# Swaps in a nanobody against a Massilia eurypsychrophila protein

The target is a translational machinery protein from Massilia eurypsychrophila, or possibly one domain of it.

Target sequence: MSFNNAVVWIDHTKAQVIHFNADAADSESMKTHSTHPHPHQRHGDTHANEDDNTRFFDDIAAALTDAQQILVVGPAQEKTVFVSHLTATMPALAEKIKAVETVDHPSNGELLAHARKYFVSAGGLR

Starting nanobody, numbered sequentially along its chain: QVQLVESGGGLVQAGGSLRLSCAASGFTHERVPMAWYRQAPGKEREWVAAIDMNLSDTKYADSVKGRFTISRDNAKNTVYLQMNSLKPEDTAVYYCYVLGQRQYWGQGTQVTVSA

Predicted starting complex, target first:
């Protein structure tokens, strides 16, 4: 079964990826590899966090390589950091990202419904 | 209404410099990724540089590293591309790009580098 559309929801600790078309969907989850997971870490070792974030982002990118159009969502800054990372490391894949939107903690069903609605309104669900 | 306006293109001799600007409007409350792309005649559009608005993190294509610098003025919603040590291979239409609720492209500004 071939899925041309994907949505990824991403926050500080995890990502949810759903591949879908009008009729079917398949989902998977990824977790951060970070050893420093507290959200109010104010200073210090941003370079160590960048290495952990890079591996996490690369795992997400690998899950998206077959998608033809991608919606990236999340509650906080990780969605824009992920898009910037992908733009630099896999620019052909990054060009398939059609939007980045703020979405707070959806269920899988809510995420899929949101993504389907987005692509219907944005120029076609494939 | 979202609008991206590029400026700063022109004709320059090899080894010279240009600074491109992209003024963005309609994104007053949104922290979105911004980037520069370019397209030479008969070639596919290629990514050049990107900046993460929140972290001021910058990334560059290998072909421009060390010669081009992307920067951003968040108060003016403007992104800049400083292009130094220009080569004829840098000749292209340069596009400002913003990813928000859709992909937004500027109109493009021509950069021509003569030998």
């Amino acid at each position: 079964m071939s899925f041309n559309n994907a949505v990824v929801w991403i926050d500080h600790t995890k990502a949810q990826v759903i591949h879908f078309n009008a009729d079917a969907a398949d989902s998977e989850s990824m977790k951060t590899h970070s050893t420093h997971p507290h959200p109010h870490q104010r200073h210090g070792d941003t370079h160590a966090n960048e290495d952990d974030n890079t591996r996490f982002f690369d795992d997400i990118a690998a899950a998206l390589t077959d998608a033809q159009q991608i919606l990236v969502v999340g509650p906080a800054q990780e969605k824009t950091v992920f898009v910037s990372h992908l733009t630099a490391t896999m620019p052909a894949l990054a060009e398939k990202i059609k939007a980045v939107e703020t979405v707070d903690h959806p269920s899988n069903g809510e995420l899929l419904a949101h993504a389907r609605k987005y692509f219907v309104s944005a120029g076609g669900l494939r | 209404q979202v609008q991206l306006v590029e400026s700063g293109g022109g004709l320059v001799q090899a080894g010279g410099s240009l600074r491109l600007s992209c003024a963005a409007s309609g994104f007053t409350h949104e922290r979105v990724p911004m980037a520069w792309y370019r397209q030479a005649p008969g070639k596919e559009r290629e990514w050049v540089a990107a900046i993460d608005m929140n972290l001021s993190d910058t990334k560059y294509a290998d072909s421009v590293k060390g010669r081009f610098t992307i920067s951003r003025d968040n108060a003016k919603n403007t992104v800049y591309l400083q292009m130094n040590s220009l080569k004829p291979e840098d000749t292209a239409v340069y596009y400002c790009y913003v990813l928000g609720q859709r992909q937004y492209w500027g109109q493009g500004t021509q950069v021509t580098v003569s030998a």

All structures and outcomes here are computed predictions, and none has been confirmed by experiment.

## Trial 1: D52W

Problem: Binder D52, in CDR2, grazes the target's helical residues T80, V81 and S84. Predict the direction in which D52W shifts affinity.

Solution: Sharply downward; affinity likely drops, and the starting design remains the running best. The variant cannot be placed reliably on the target, perhaps because tryptophan is too bulky to fit beside the helix.

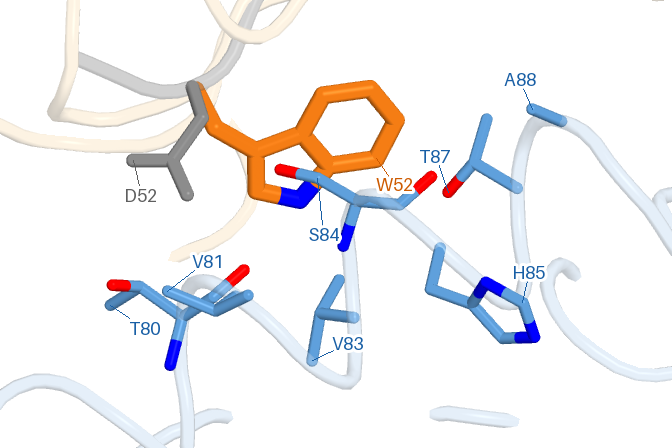
D52W is laid onto the earlier design's pose, with the old side chain gray, the new one orange and target T80, V81, V83, S84, H85, T87 and A88 blue. In every panel, a dashed line is a polar contact in that particular model; the discussion ignores those that don't recur across predictions.

## Trial 2: A50H

Problem: Binder A50, in CDR2, rests against target T87. Say whether A50H raises predicted binding.

Solution: It does, and the swap is carried forward. H50 lies against both S84 and T87, while binder framework residue R45 gains a salt bridge to target E95. The ring probably covers helix surface that a methyl group cannot reach.

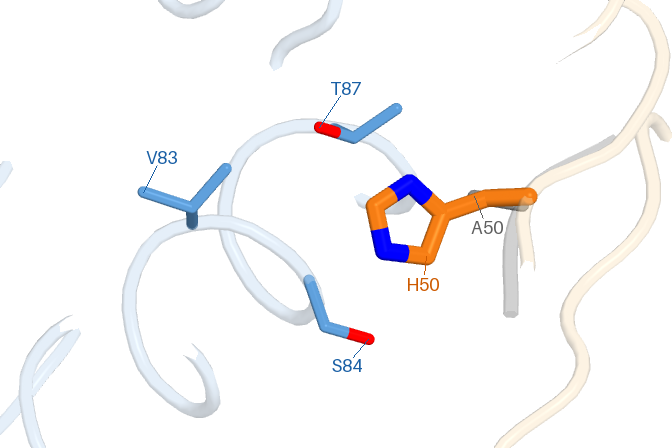
A50H is shown with target V83, S84 and T87.

## Trial 3: G100M

Problem: Binder G100, in CDR3, hydrogen-bonds backbone to backbone with V100 on a target strand. Is the G100M variant expected to bind more tightly or more loosely than the running best?

Solution: More loosely, so glycine stays. The hydrogen bond survives, but binder P33 loses contact with target V83, and binder K59 with target S84. Accommodating a side chain here may shift the nanobody against the helix.

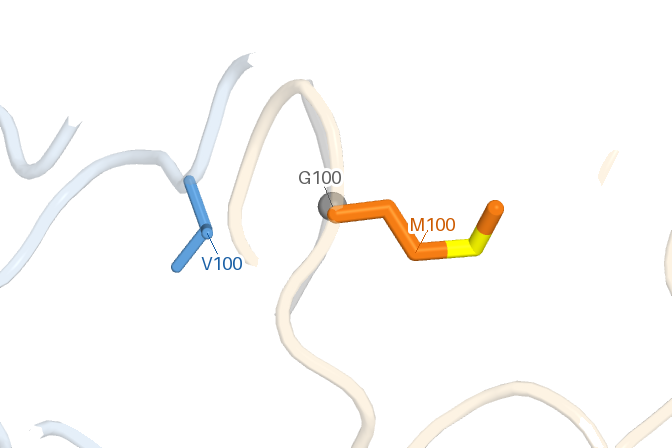
G100M is shown with target V100.

## Trial 4: L99I

Problem: Binder L99, in CDR3, nestles among target V83, I97, K98, A99 and V100. What happens to predicted affinity when L99I is introduced?

Solution: It falls, and leucine is retained. I99 keeps the loop and strand contacts but misses V83. Isoleucine is similarly hydrophobic but branches nearer the backbone, so shape is the likely difficulty.

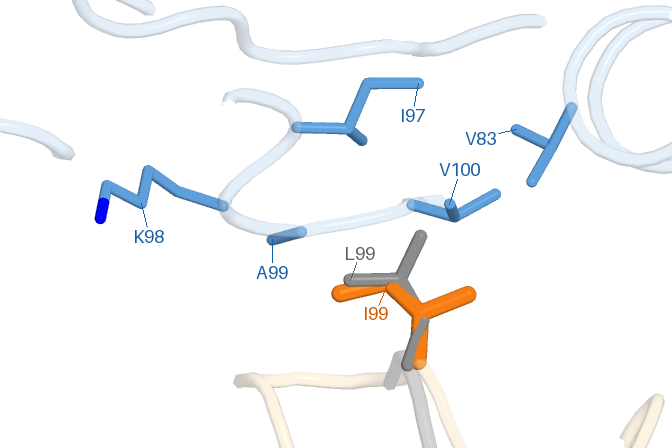
L99I is shown with target V83, I97, K98, A99 and V100.

## Trial 5: P33V

Problem: Binder P33, in CDR1, sits against target T80 and V83. Does P33V show enhanced predicted affinity over the running best?

Solution: Yes, enhanced, and the swap is kept. V33 only brushes V83, but binder V32 now meets target T80 and V100, and H50 hydrogen-bonds to the backbone of target S84. Binder K59 loses S84, while L99 loses V83 and K98. Removing proline's rigid ring may let the loop settle more favorably.

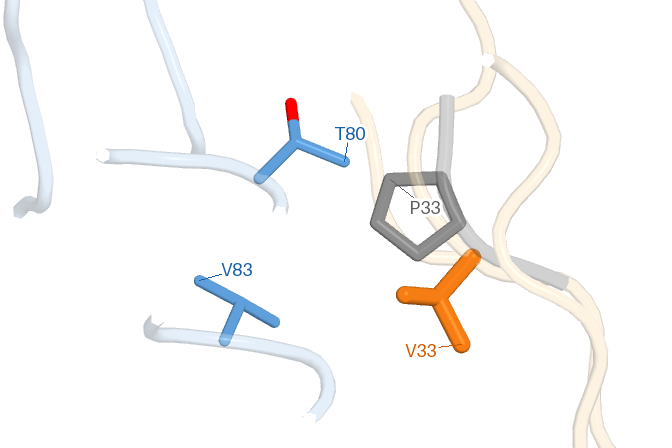
P33V is shown with target T80 and V83.

## Trial 6: N54Q/Q101N

Problem: Binder N54, in CDR2, touches and hydrogen-bonds to target T80, while Q101, in CDR3, bonds through its backbone to target Y118. Would N54Q/Q101N be preferred over the running best?

Solution: Yes, it is predicted to bind better, and both swaps are carried forward. One amide side chain lengthens and the other shortens, yet the contacts are unchanged and do not explain the gain. Neither swap can be credited alone.

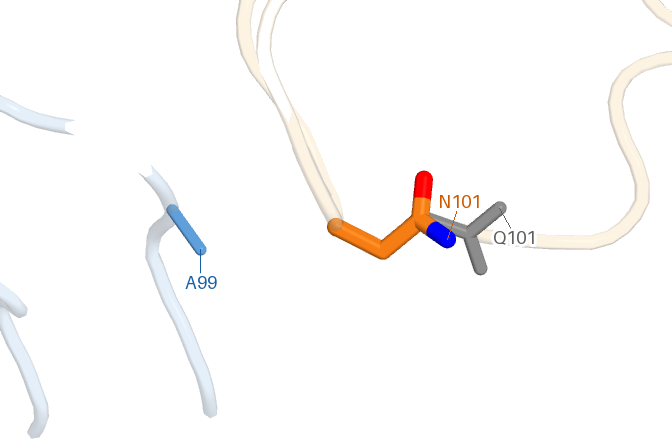
Q101N is shown with target A99.

## Trial 7: H50A/G100S

Problem: Binder H50 lies against target S84 and T87 and hydrogen-bonds to S84, while G100 pairs with the backbone of target V100. Predict the direction in which H50A/G100S shifts affinity.

Solution: Steeply downward in the prediction, so neither swap is kept. A50 scarcely reaches T87, while S100 preserves the backbone bond. Binder Q54 loses its hydrogen bond to T80, though V33 gains contact with target V83 and L99 with target A99. Removing histidine probably hurts, given trial 2, but serine's share cannot be separated.

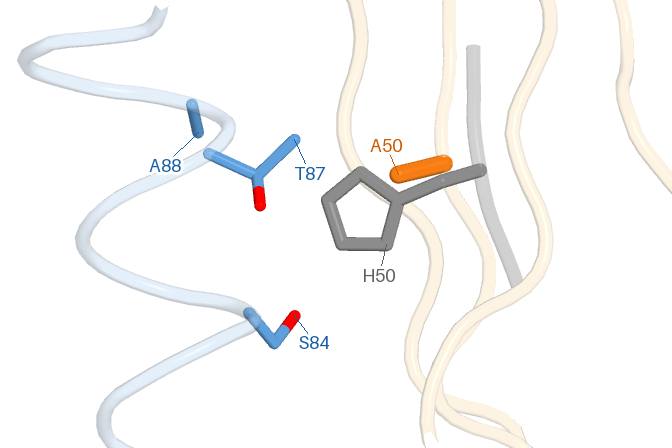
H50A is shown with target S84, T87 and A88.

## Trial 8: G100M

Problem: Binder G100 still bonds to the backbone of target V100, now with P33V/N54Q/Q101N in place. Say whether G100M raises predicted binding in this setting.

Solution: It doesn't; it lowers it, and glycine stays. The backbone bond persists, and the contacts offer no explanation. The loop may need glycine's small size or conformational freedom.

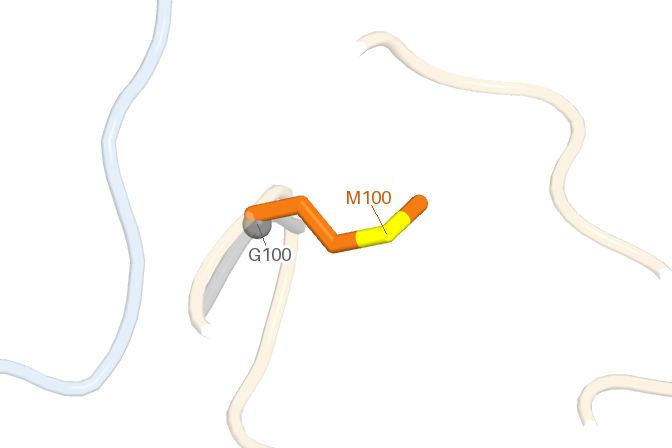
G100M is shown with no target residue near enough to draw.

## Trial 9: L55W

Problem: Binder L55, in CDR2, lightly touches target Q77 and V81. Is the L55W variant expected to bind more tightly or more loosely than the running best?

Solution: Far more loosely, so the swap is dropped. W55 presses against Q77, and binder Q54 loses its hydrogen bond to T80. The large ring may gain its contact by displacing the surrounding loop.

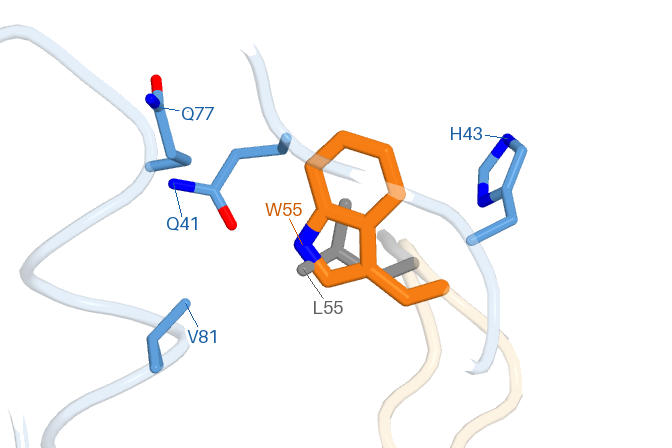
L55W is shown with target Q41, H43, Q77 and V81.

## Trial 10: L55T

Problem: Binder L55 still skims target Q77 and V81. What happens to predicted affinity when L55T is introduced?

Solution: It falls, and leucine remains. T55 makes no lasting target contact, and the bond from binder Q54 to T80 again disappears. Together with the tryptophan result, this suggests that a medium-sized hydrophobic side chain seats the loop best.

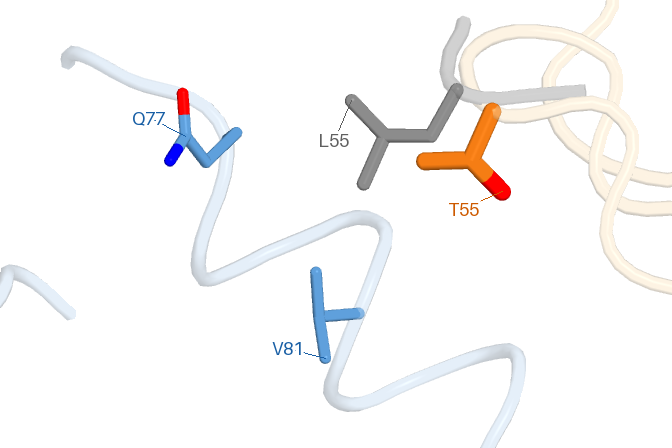
L55T is shown with target Q77 and V81.

## Trial 11: Q54S

Problem: Binder Q54 rests on target T80 and hydrogen-bonds to it. Does Q54S show enhanced predicted affinity over the running best?

Solution: No, comparable, and glutamine stays. The short serine only grazes T80. The hydrogen bond therefore seems to contribute little, and its loss alone is unlikely to explain the earlier declines.

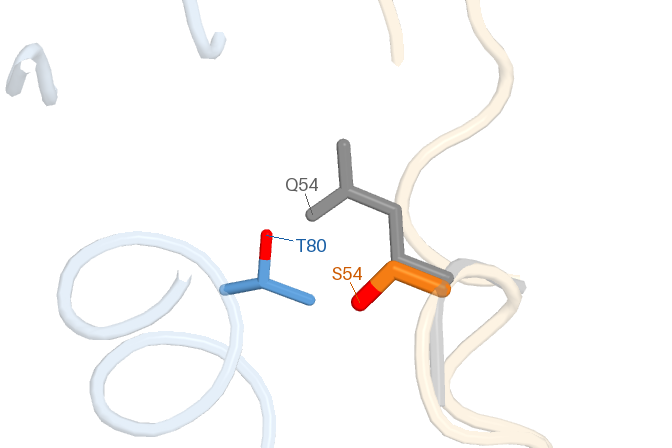
Q54S is shown with target T80.

## Trial 12: Y97M

Problem: Binder Y97, in CDR3, makes glancing contact with I97 in a target loop. Would Y97M be preferred over the running best?

Solution: No, the running best is predicted to bind better and is retained. M97 has no consistent target contact, and binder Q103 loses a hydrogen bond to target K98. The aromatic ring may help hold CDR3 in position.

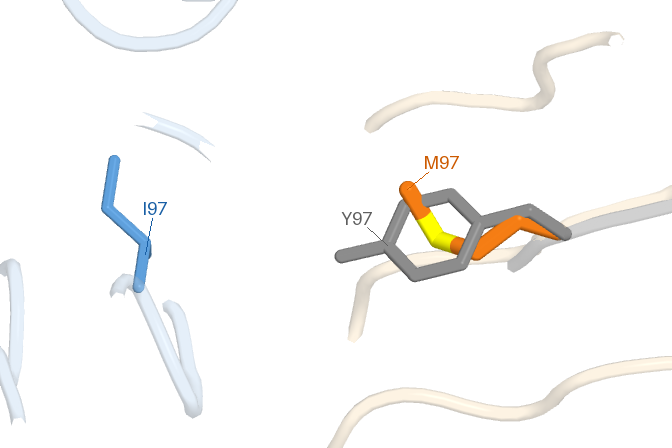
Y97M is shown with target I97.

## Trial 13: Q54R

Problem: Binder Q54 offers target T80 close contact and a hydrogen bond. Predict the direction in which Q54R shifts affinity.

Solution: Neither direction; affinity is likely about the same, and the running best stands. R54 still touches T80, without the hydrogen bond, and brings its positive charge near target K79. The flexible side chains may leave enough room to soften that repulsion.

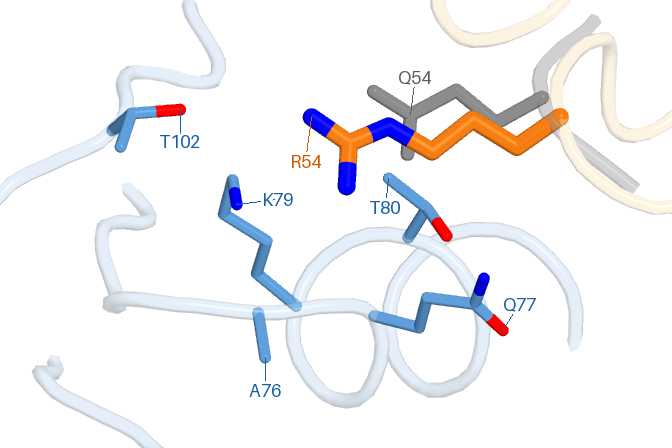
Q54R is shown with target A76, Q77, K79, T80 and T102.

## Trial 14: L99F

Problem: Binder L99 now lies against the target's hydrophobic I97 and V100. Say whether L99F raises predicted binding.

Solution: It doesn't; it lowers it greatly, and leucine is kept. No dependable bound arrangement emerges, so the new contacts are unknown. As with isoleucine, hydrophobicity appears insufficient without the matching shape, and the rigid ring may be too large.

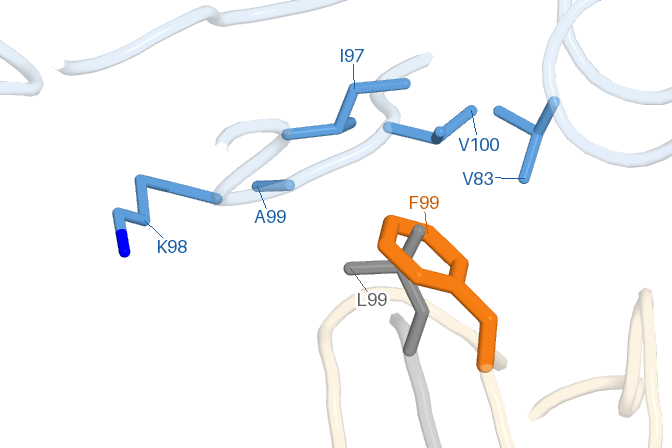
L99F is shown with target V83, I97, K98, A99 and V100.

## Trial 15: D52V

Problem: Binder D52 now sits against target T80. Is the D52V variant expected to bind more tightly or more loosely than the running best?

Solution: More tightly, and the swap is kept. V52 holds the T80 contact and binder K59 regains target S84, although Q54 loses its hydrogen bond to T80. Valine probably suits threonine's methyl group while avoiding both a partly buried charge and tryptophan's bulk.

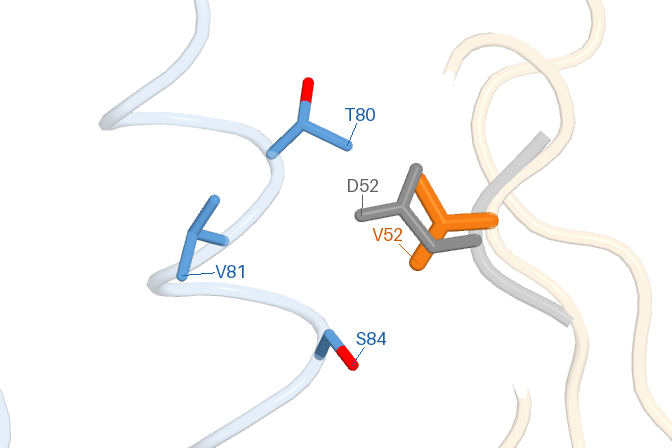
D52V is shown with target T80, V81 and S84.

## The overall best design

The overall best carries P33V/A50H/D52V/N54Q/Q101N. It is predicted to bind far better than the starting design, with a confidently modelled interface.

Final sequence: QVQLVESGGGLVQAGGSLRLSCAASGFTHERVVMAWYRQAPGKEREWVAHIVMQLSDTKYADSVKGRFTISRDNAKNTVYLQMNSLKPEDTAVYYCYVLGNRQYWGQGTQVTVSA

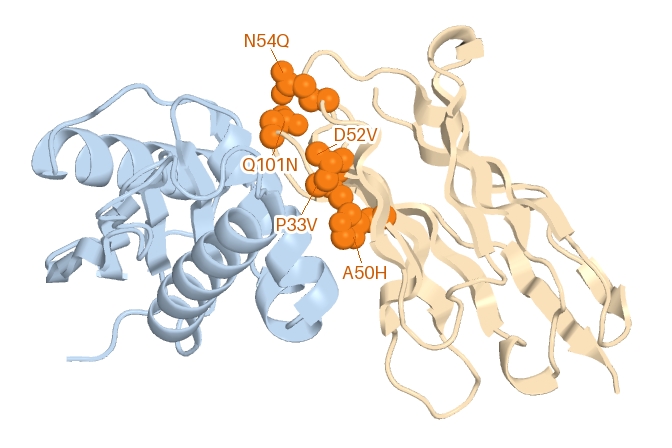
The whole final complex shows the target in pale blue, the binder in pale orange and the side chains that differ from the start as orange spheres.

## What this target wants from a binder

Along the target helix from T80 to A88, the predictions favor histidine at binder position 50, reaching S84 and T87, and a compact nonpolar valine at 52 against T80. They prefer valine to proline at 33, possibly because it lets V32 engage. Binder W47 and K59 also cover this helix, while Y37 and R45 meet target E95, though these positions are untested by swaps.

Along the target loop and strand from I97 to V100, the predictions favor leucine at binder position 99, glycine at 100 and tyrosine at 97. Hydrogen bonds from binder N101 to target Y118, and from Q103 to target E95, I97 and K98, complete the modelled interface.

Binder position 54 tolerates glutamine, serine or arginine, whereas 55 does best with leucine. The predictions argue against large aromatics at 52, 55 and 99, threonine at 55, isoleucine at 99, and methionine at 97 or 100.